# Mutating a minibinder against a histidine triad nucleotide-binding protein

The target is a histidine triad nucleotide-binding protein from a Clostridiaceae bacterium.

Target sequence: MKTKEDCIFCKISSGDIPSKFVWSNEDVIAFHDMNPQAPVHVLLVPRHHSDNILDLAAEEEGRQVFSQLLAAVPRVADALGVSESGFRLIINTGKGGGQSVMHLHIHLVAGEGLSESIV

Starting binder: SPRASREDFLAYVLELADLFRRNGLPVRGEPEDAVPESDGVTFEEAAAVLALFGFDEDSARRNFEAVLRR

A model of the two together, with the target as the first chain:
């Protein structure tokens, strides 16, 4: 498992910075965004460190890691109670795409106020 | 109720602030300056400081307990 010393998400994953998880297993953690932008705003974060989706896609393990994220989605949605009401998944890539923490993560947003508009 | 050493809690807050800022995460105000000056930091005092990073009560308690183990 690849990790990075100066990465806050790696430290949350290891427990160096303790956080309450909505859901977790050996490969993925899910926790509430510290600055929520929607009534439900959770991050799905692979324990494996890659800076972004492009870096992950270039790694030999990349498809396996992303498959672990995919498998986590229904578990996290069930834990949050949004499987039937619906949610949006967003992956921001790079500064121009709004990524601030350089550790690949998926935003799960849900609740009142979400519209058809993507932005 | 357990109390954390001021020195240990301040060191933790400085570490968190540096980490948040290096990762582009917002930190409200200057949490270093919000740390109580007297020794024996209570959970309530620590939670108020940790809220500046966006920690909720559950996460603040886990972090406070981690400081106590130092």

All structures and binding changes here are computed predictions, and none is confirmed by measurement.

## Round 1: F to Q at position 20

F to Q at position 20, in the binder's first helix, greatly weakens predicted binding. F20 rests against target I8 and M34, whereas the variant has no reliable pose. A polar amide is probably a poor substitute for a ring between these hydrophobic side chains.

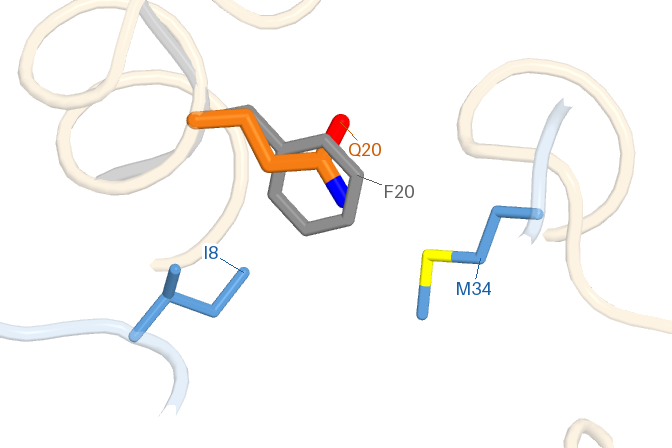
F to Q at position 20, overlaid on the earlier pose near target I8 and M34, with the old side chain gray, the new one orange and target residues blue. Throughout, dashed lines are the polar contacts of just the one model drawn; a bond that most other predictions lack is treated as absent in the text.

## Round 2: L to Q at positions 16 and 25

Changing L to Q at positions 16 and 25 sharply reduces predicted binding. Binder L16 covers target I17, while L25, in a loop, meets target I8 and V101. The variant cannot be placed confidently. Lost hydrophobic contact is a likely cause, though either mutation could be responsible.

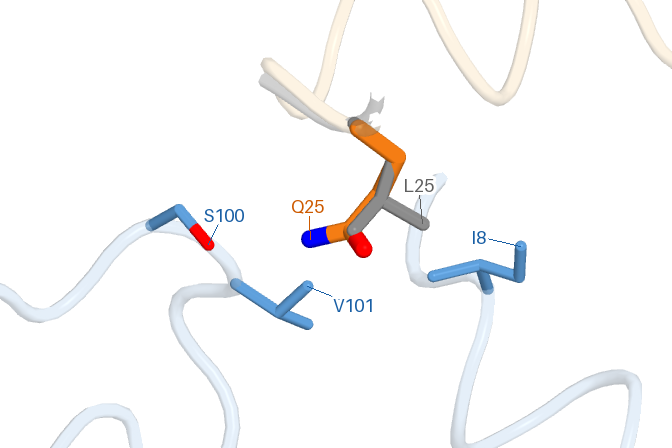
L to Q at position 25, overlaid on the earlier pose near target I8, S100 and V101.

## Round 3: N to E at position 23, S to Q at position 59

For N to E at position 23 with S to Q at position 59, predicted affinity is severely compromised. Binder N23 and S59 hydrogen-bond to the backbone of target D6 and K20, respectively. No dependable pose emerges; longer side chains may overshoot these partners.

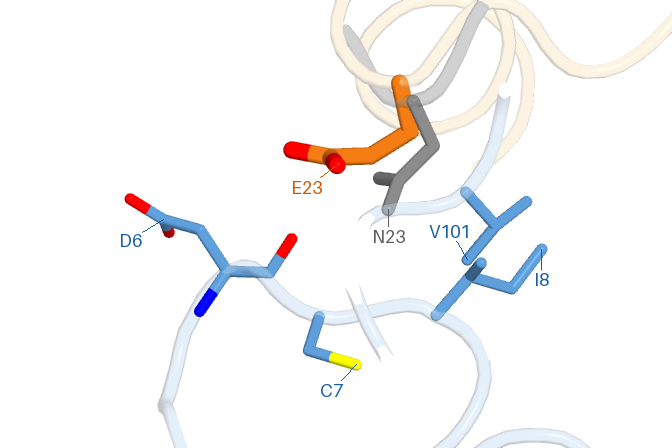
N to E at position 23, overlaid on the earlier pose near target D6, C7 and I8.

## Round 4: Y to R at position 12, R to K at position 22

By the model's reckoning, Y to R at position 12 with R to K at position 22 makes a stronger binder. Y12 only grazes the target, but R12 hydrogen-bonds to the backbone of target D16. K22 forms a salt bridge with target D6, where R22 has no lasting contact. Together these plausibly outweigh the loss of binder D58's salt bridge to target K20. Both mutations enter the working design.

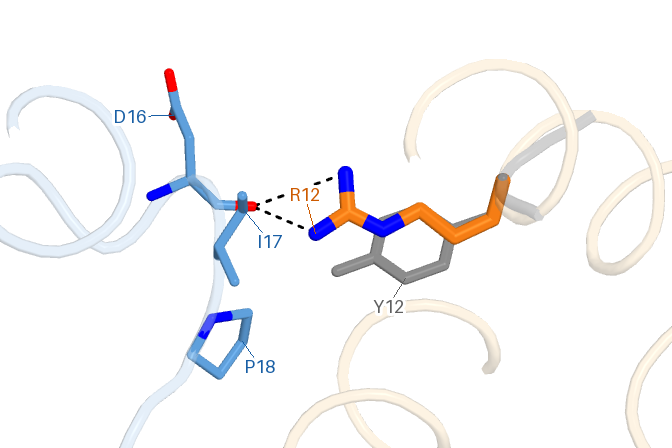
Y to R at position 12, with target D16, I17 and P18.

## Round 5: L to F at position 19, F to L at position 20

With L to F at position 19 and F to L at position 20, binding is expected to fall steeply. Binder L19 lies against target D6, I8, K11 and I17, beside F20 on target I8 and M34. The swap leaves no credible pose, suggesting that shape matters as well as hydrophobicity.

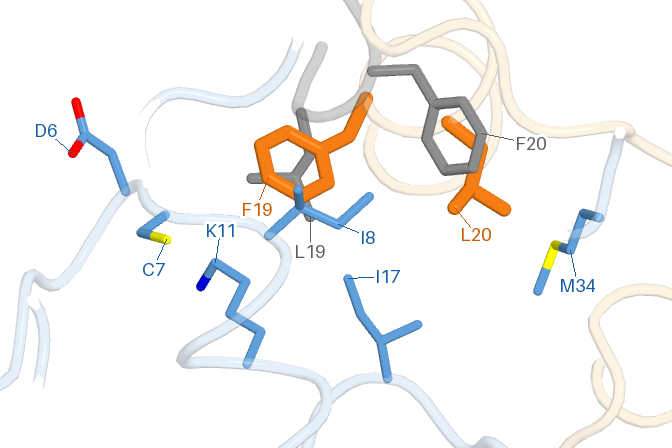
L to F at position 19 and F to L at position 20, with target I8, K11, I17 and M34.

## Round 6: A to E at position 17, L to M at position 25

A to E at position 17 with L to M at position 25 strengthens predicted binding. Binder position 17 makes no steady contact before or after, and M25 meets target I8 and V101 just as leucine does. Binder N23 newly touches target C7, but the contacts do not clearly explain the gain. Both mutations are kept.

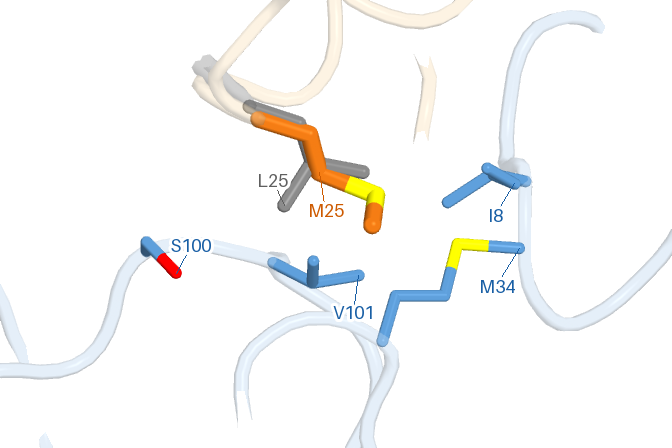
L to M at position 25, with target I8, M34 and V101.

## Round 7: P to V at position 26, F to P at position 53

P to V at position 26 with F to P at position 53 greatly reduces predicted binding. Binder P26 and F53 merely brush target N35 and M34, respectively, yet the variant has no trustworthy pose. The binder's fold may suffer, since one proline leaves a loop and another enters the second helix.

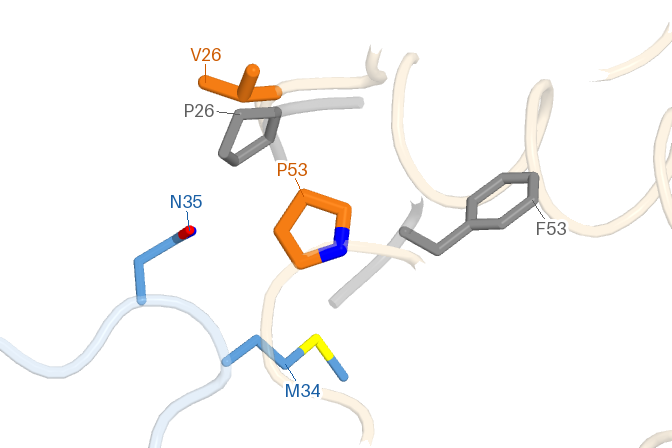
P to V at position 26 and F to P at position 53, with target M34 and N35.

## Round 8: D to N at position 58

For D to N at position 58, in the third helix, predicted affinity is badly compromised. Binder D58 lies against target K20, which N58 scarcely reaches, and binder N63 loses its hydrogen bond to target P18. The negative charge probably helps hold this helix near the lysine, even without a steady salt bridge.

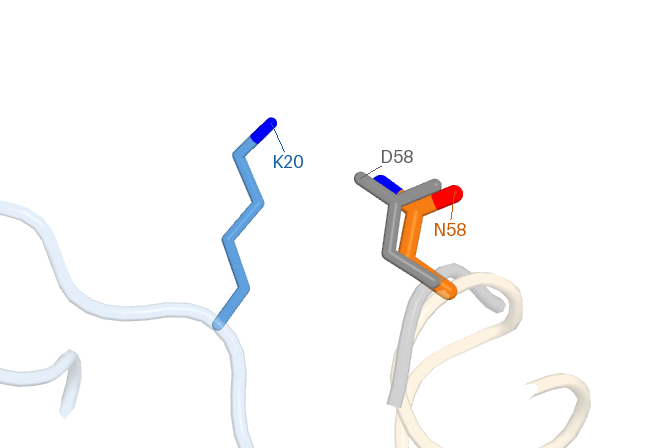
D to N at position 58, with target K20.

## Round 9: R to L at position 62

The model rates R to L at position 62 a stronger binder than the working design. Both side chains contact target P18 and S19, and binder S59 regains its hydrogen bond to the target K20 backbone. Leucine likely suits the nonpolar proline ring and removes a positive charge near K20. The mutation is carried forward.

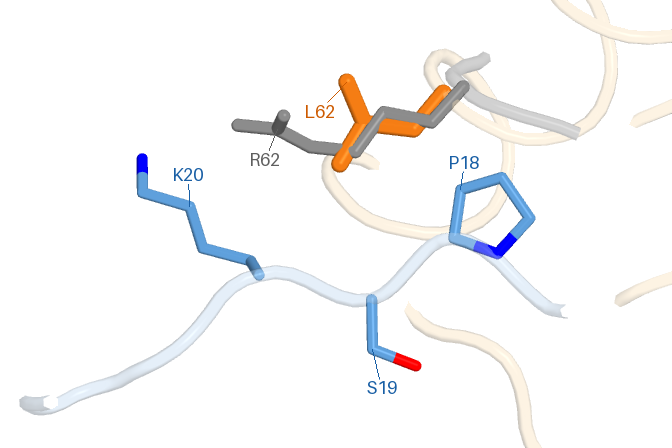
R to L at position 62, with target P18, S19 and K20.

## Round 10: L to Y at position 16, L to N at position 19

With L to Y at position 16 and L to N at position 19, predicted binding is reduced. Y16 still covers target I17, but N19 retains only target K11, giving up D6, I8 and I17. Binder R12 and K22 also lose their polar links. Asparagine may be too polar to replace leucine here, though the tyrosine could contribute.

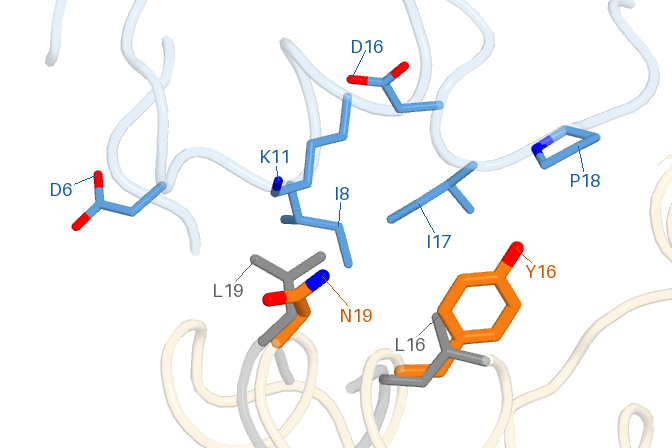
L to Y at position 16 and L to N at position 19, with target I8, K11 and I17.

## Round 11: M to L at position 25, G to W at position 54

M to L at position 25 with G to W at position 54 weakens predicted binding. L25 preserves contact with target I8 and V101, and W54, like glycine, hardly touches target M34. Binder F55 loses target I17, and S59 loses its hydrogen bond. Replacing a flexible glycine may distort the loop carrying F55.

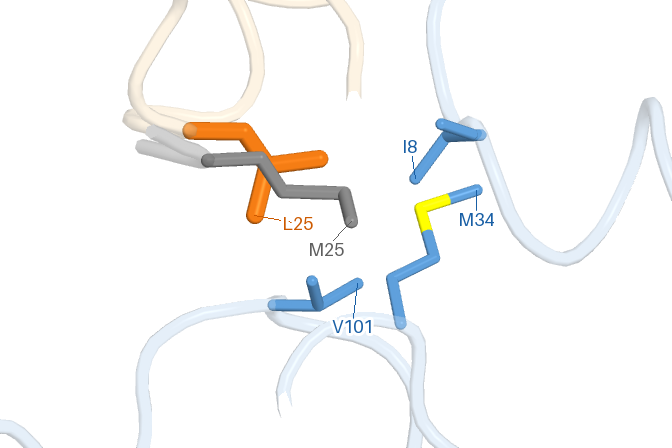
M to L at position 25, with target I8, M34 and V101.

## Round 12: L to V at position 16, N to G at position 63

L to V at position 16 with N to G at position 63 lowers predicted binding. V16 barely reaches target I17, and G63 gives up asparagine's packing and backbone hydrogen bond at target P18. Binder S59 and L62 also lose contacts. A new salt bridge from binder R12 to target D16 apparently cannot compensate for the shortened side chains.

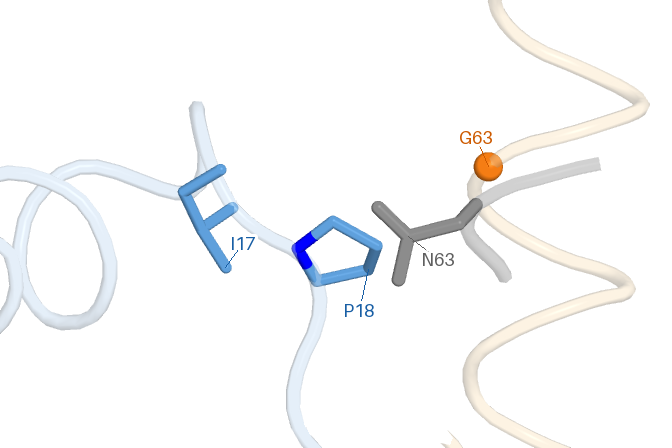
N to G at position 63, with target I17 and P18.

## Round 13: N to F at position 23

For N to F at position 23, predicted affinity drops steeply. Binder N23 hydrogen-bonds to the backbone of target D6 and I8. The ring touches target D6, C7, I8 and V101 but cannot make those bonds, and binder L19 loses target D6, I8 and I17. The added bulk seems to displace a well-fitted neighbor.

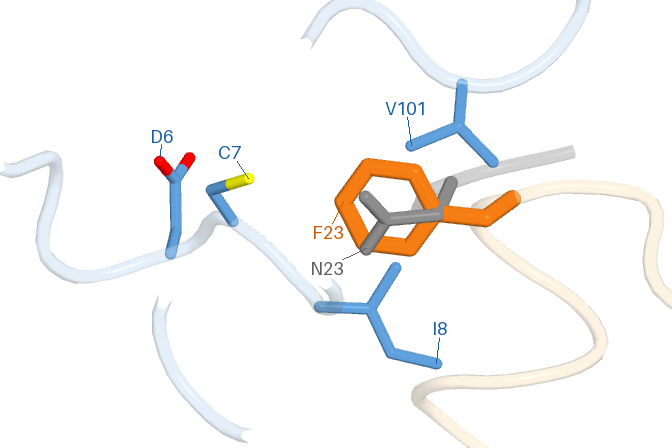
N to F at position 23, with target D6, C7, I8 and V101.

## Round 14: S to T at position 59

By the model's reckoning, S to T at position 59 binds about as well as the working design. T59 lacks serine's hydrogen bond to the target K20 backbone. Binder M25 gains target M34 while F55 loses target I17. That hydrogen bond therefore appears dispensable, although S59 stays.

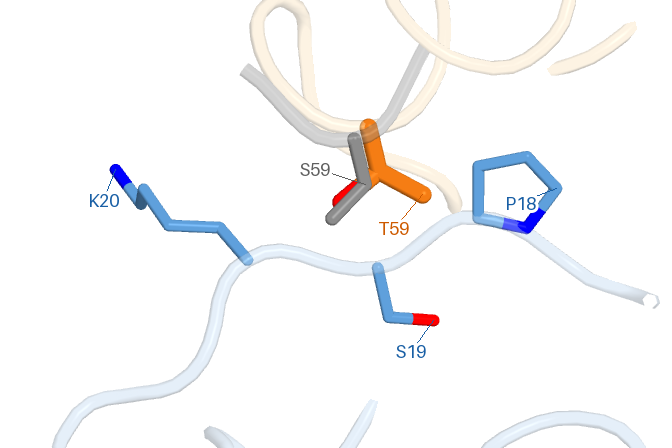
S to T at position 59, with target P18, S19 and K20.

## Round 15: K to R at position 22, M to L at position 25

With K to R at position 22 and M to L at position 25, predicted binding is essentially maintained. R22 loses the salt bridge to target D6, while L25 keeps target I8 and V101. Unless their effects cancel, neither choice matters much, which points to the tryptophan as the likelier problem in round 11. The working design is unchanged.

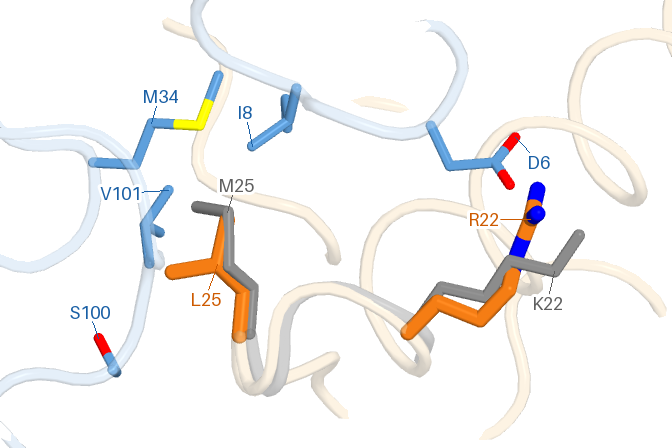
K to R at position 22 and M to L at position 25, with target D6, I8 and V101.

## Round 16: F to Y at position 20, L to Y at position 62

F to Y at position 20 with L to Y at position 62 greatly weakens predicted binding. Y20 keeps target I8 but loses M34, while Y62 adds target K20 to P18 and S19. A hydroxyl may be unwelcome in the hydrophobic site at position 20, though the larger residue at 62 could share the blame.

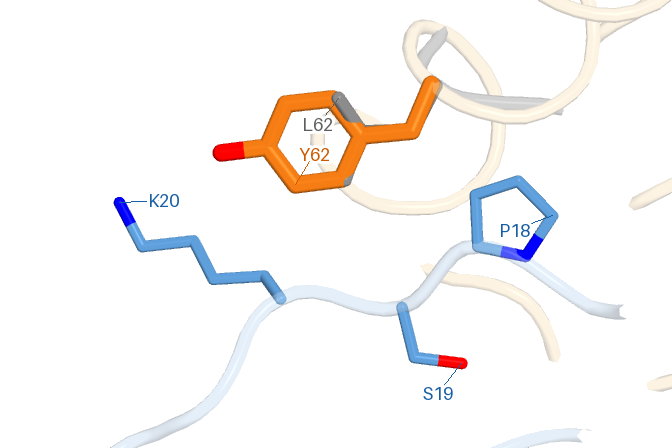
L to Y at position 62, with target P18, S19 and K20.

## Round 17: R to T at position 12, L to F at position 19

R to T at position 12 with L to F at position 19 reduces predicted binding. T12 loses the hydrogen bond to target D16, F19 keeps target D6 and K11 but loses I8 and I17, and binder L62 slips off target P18. Threonine is probably too short, and the ring may fit poorly between the isoleucines.

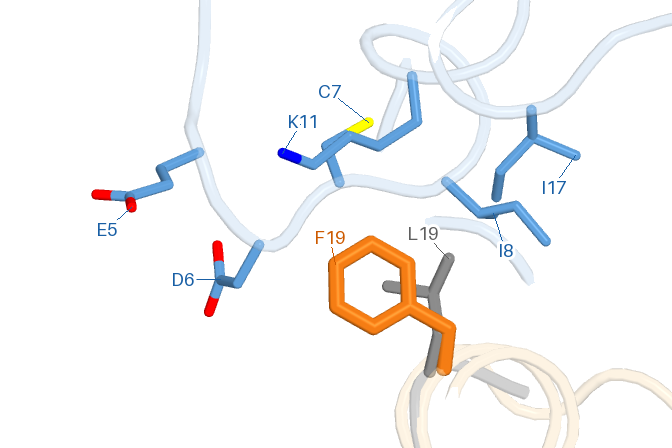
L to F at position 19, with target D6, I8, K11 and I17.

## What the target wants from a binder

The best design comes from round 9 and is predicted to bind far better than the start. It carries Y to R at position 12, A to E at 17, R to K at 22, L to M at 25 and R to L at 62.

Final binder: SPRASREDFLARVLELEDLFRKNGMPVRGEPEDAVPESDGVTFEEAAAVLALFGFDEDSARLNFEAVLRR

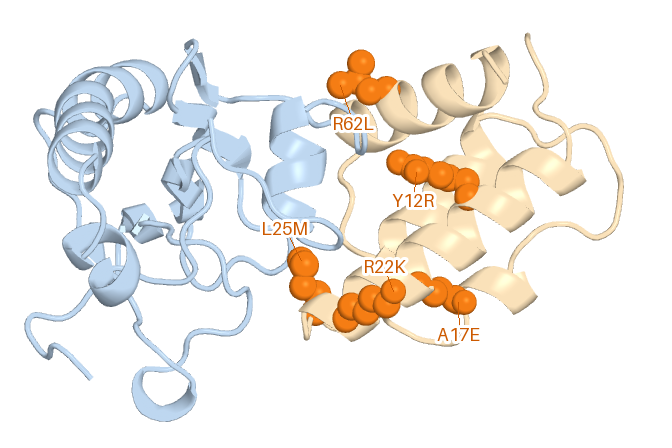
The final complex, with the target pale blue, the binder pale orange and side chains that differ from the start as orange spheres.

The predictions favor close-fitting hydrophobic side chains over target I8, I17, M34 and V101: binder L16, L19, F20 and F55, with methionine or leucine at 25. They also favor L62 against target P18.

Around these, they favor polar residues that reach the target backbone, namely binder R12 to D16, N23 to D6 and I8, and N63 to P18, along with a negative charge at binder 58 facing target K20. Position 22 appears to accept lysine or arginine, and position 59 serine or threonine.

They disfavor glutamine at 20, phenylalanine at 23 and neutral asparagine at 58. Paired mutations suggest, less firmly, avoiding polar or aromatic replacements for L19, shorter side chains at 12, 16 and 63, a helix-breaking proline at 53 and bulk at 54.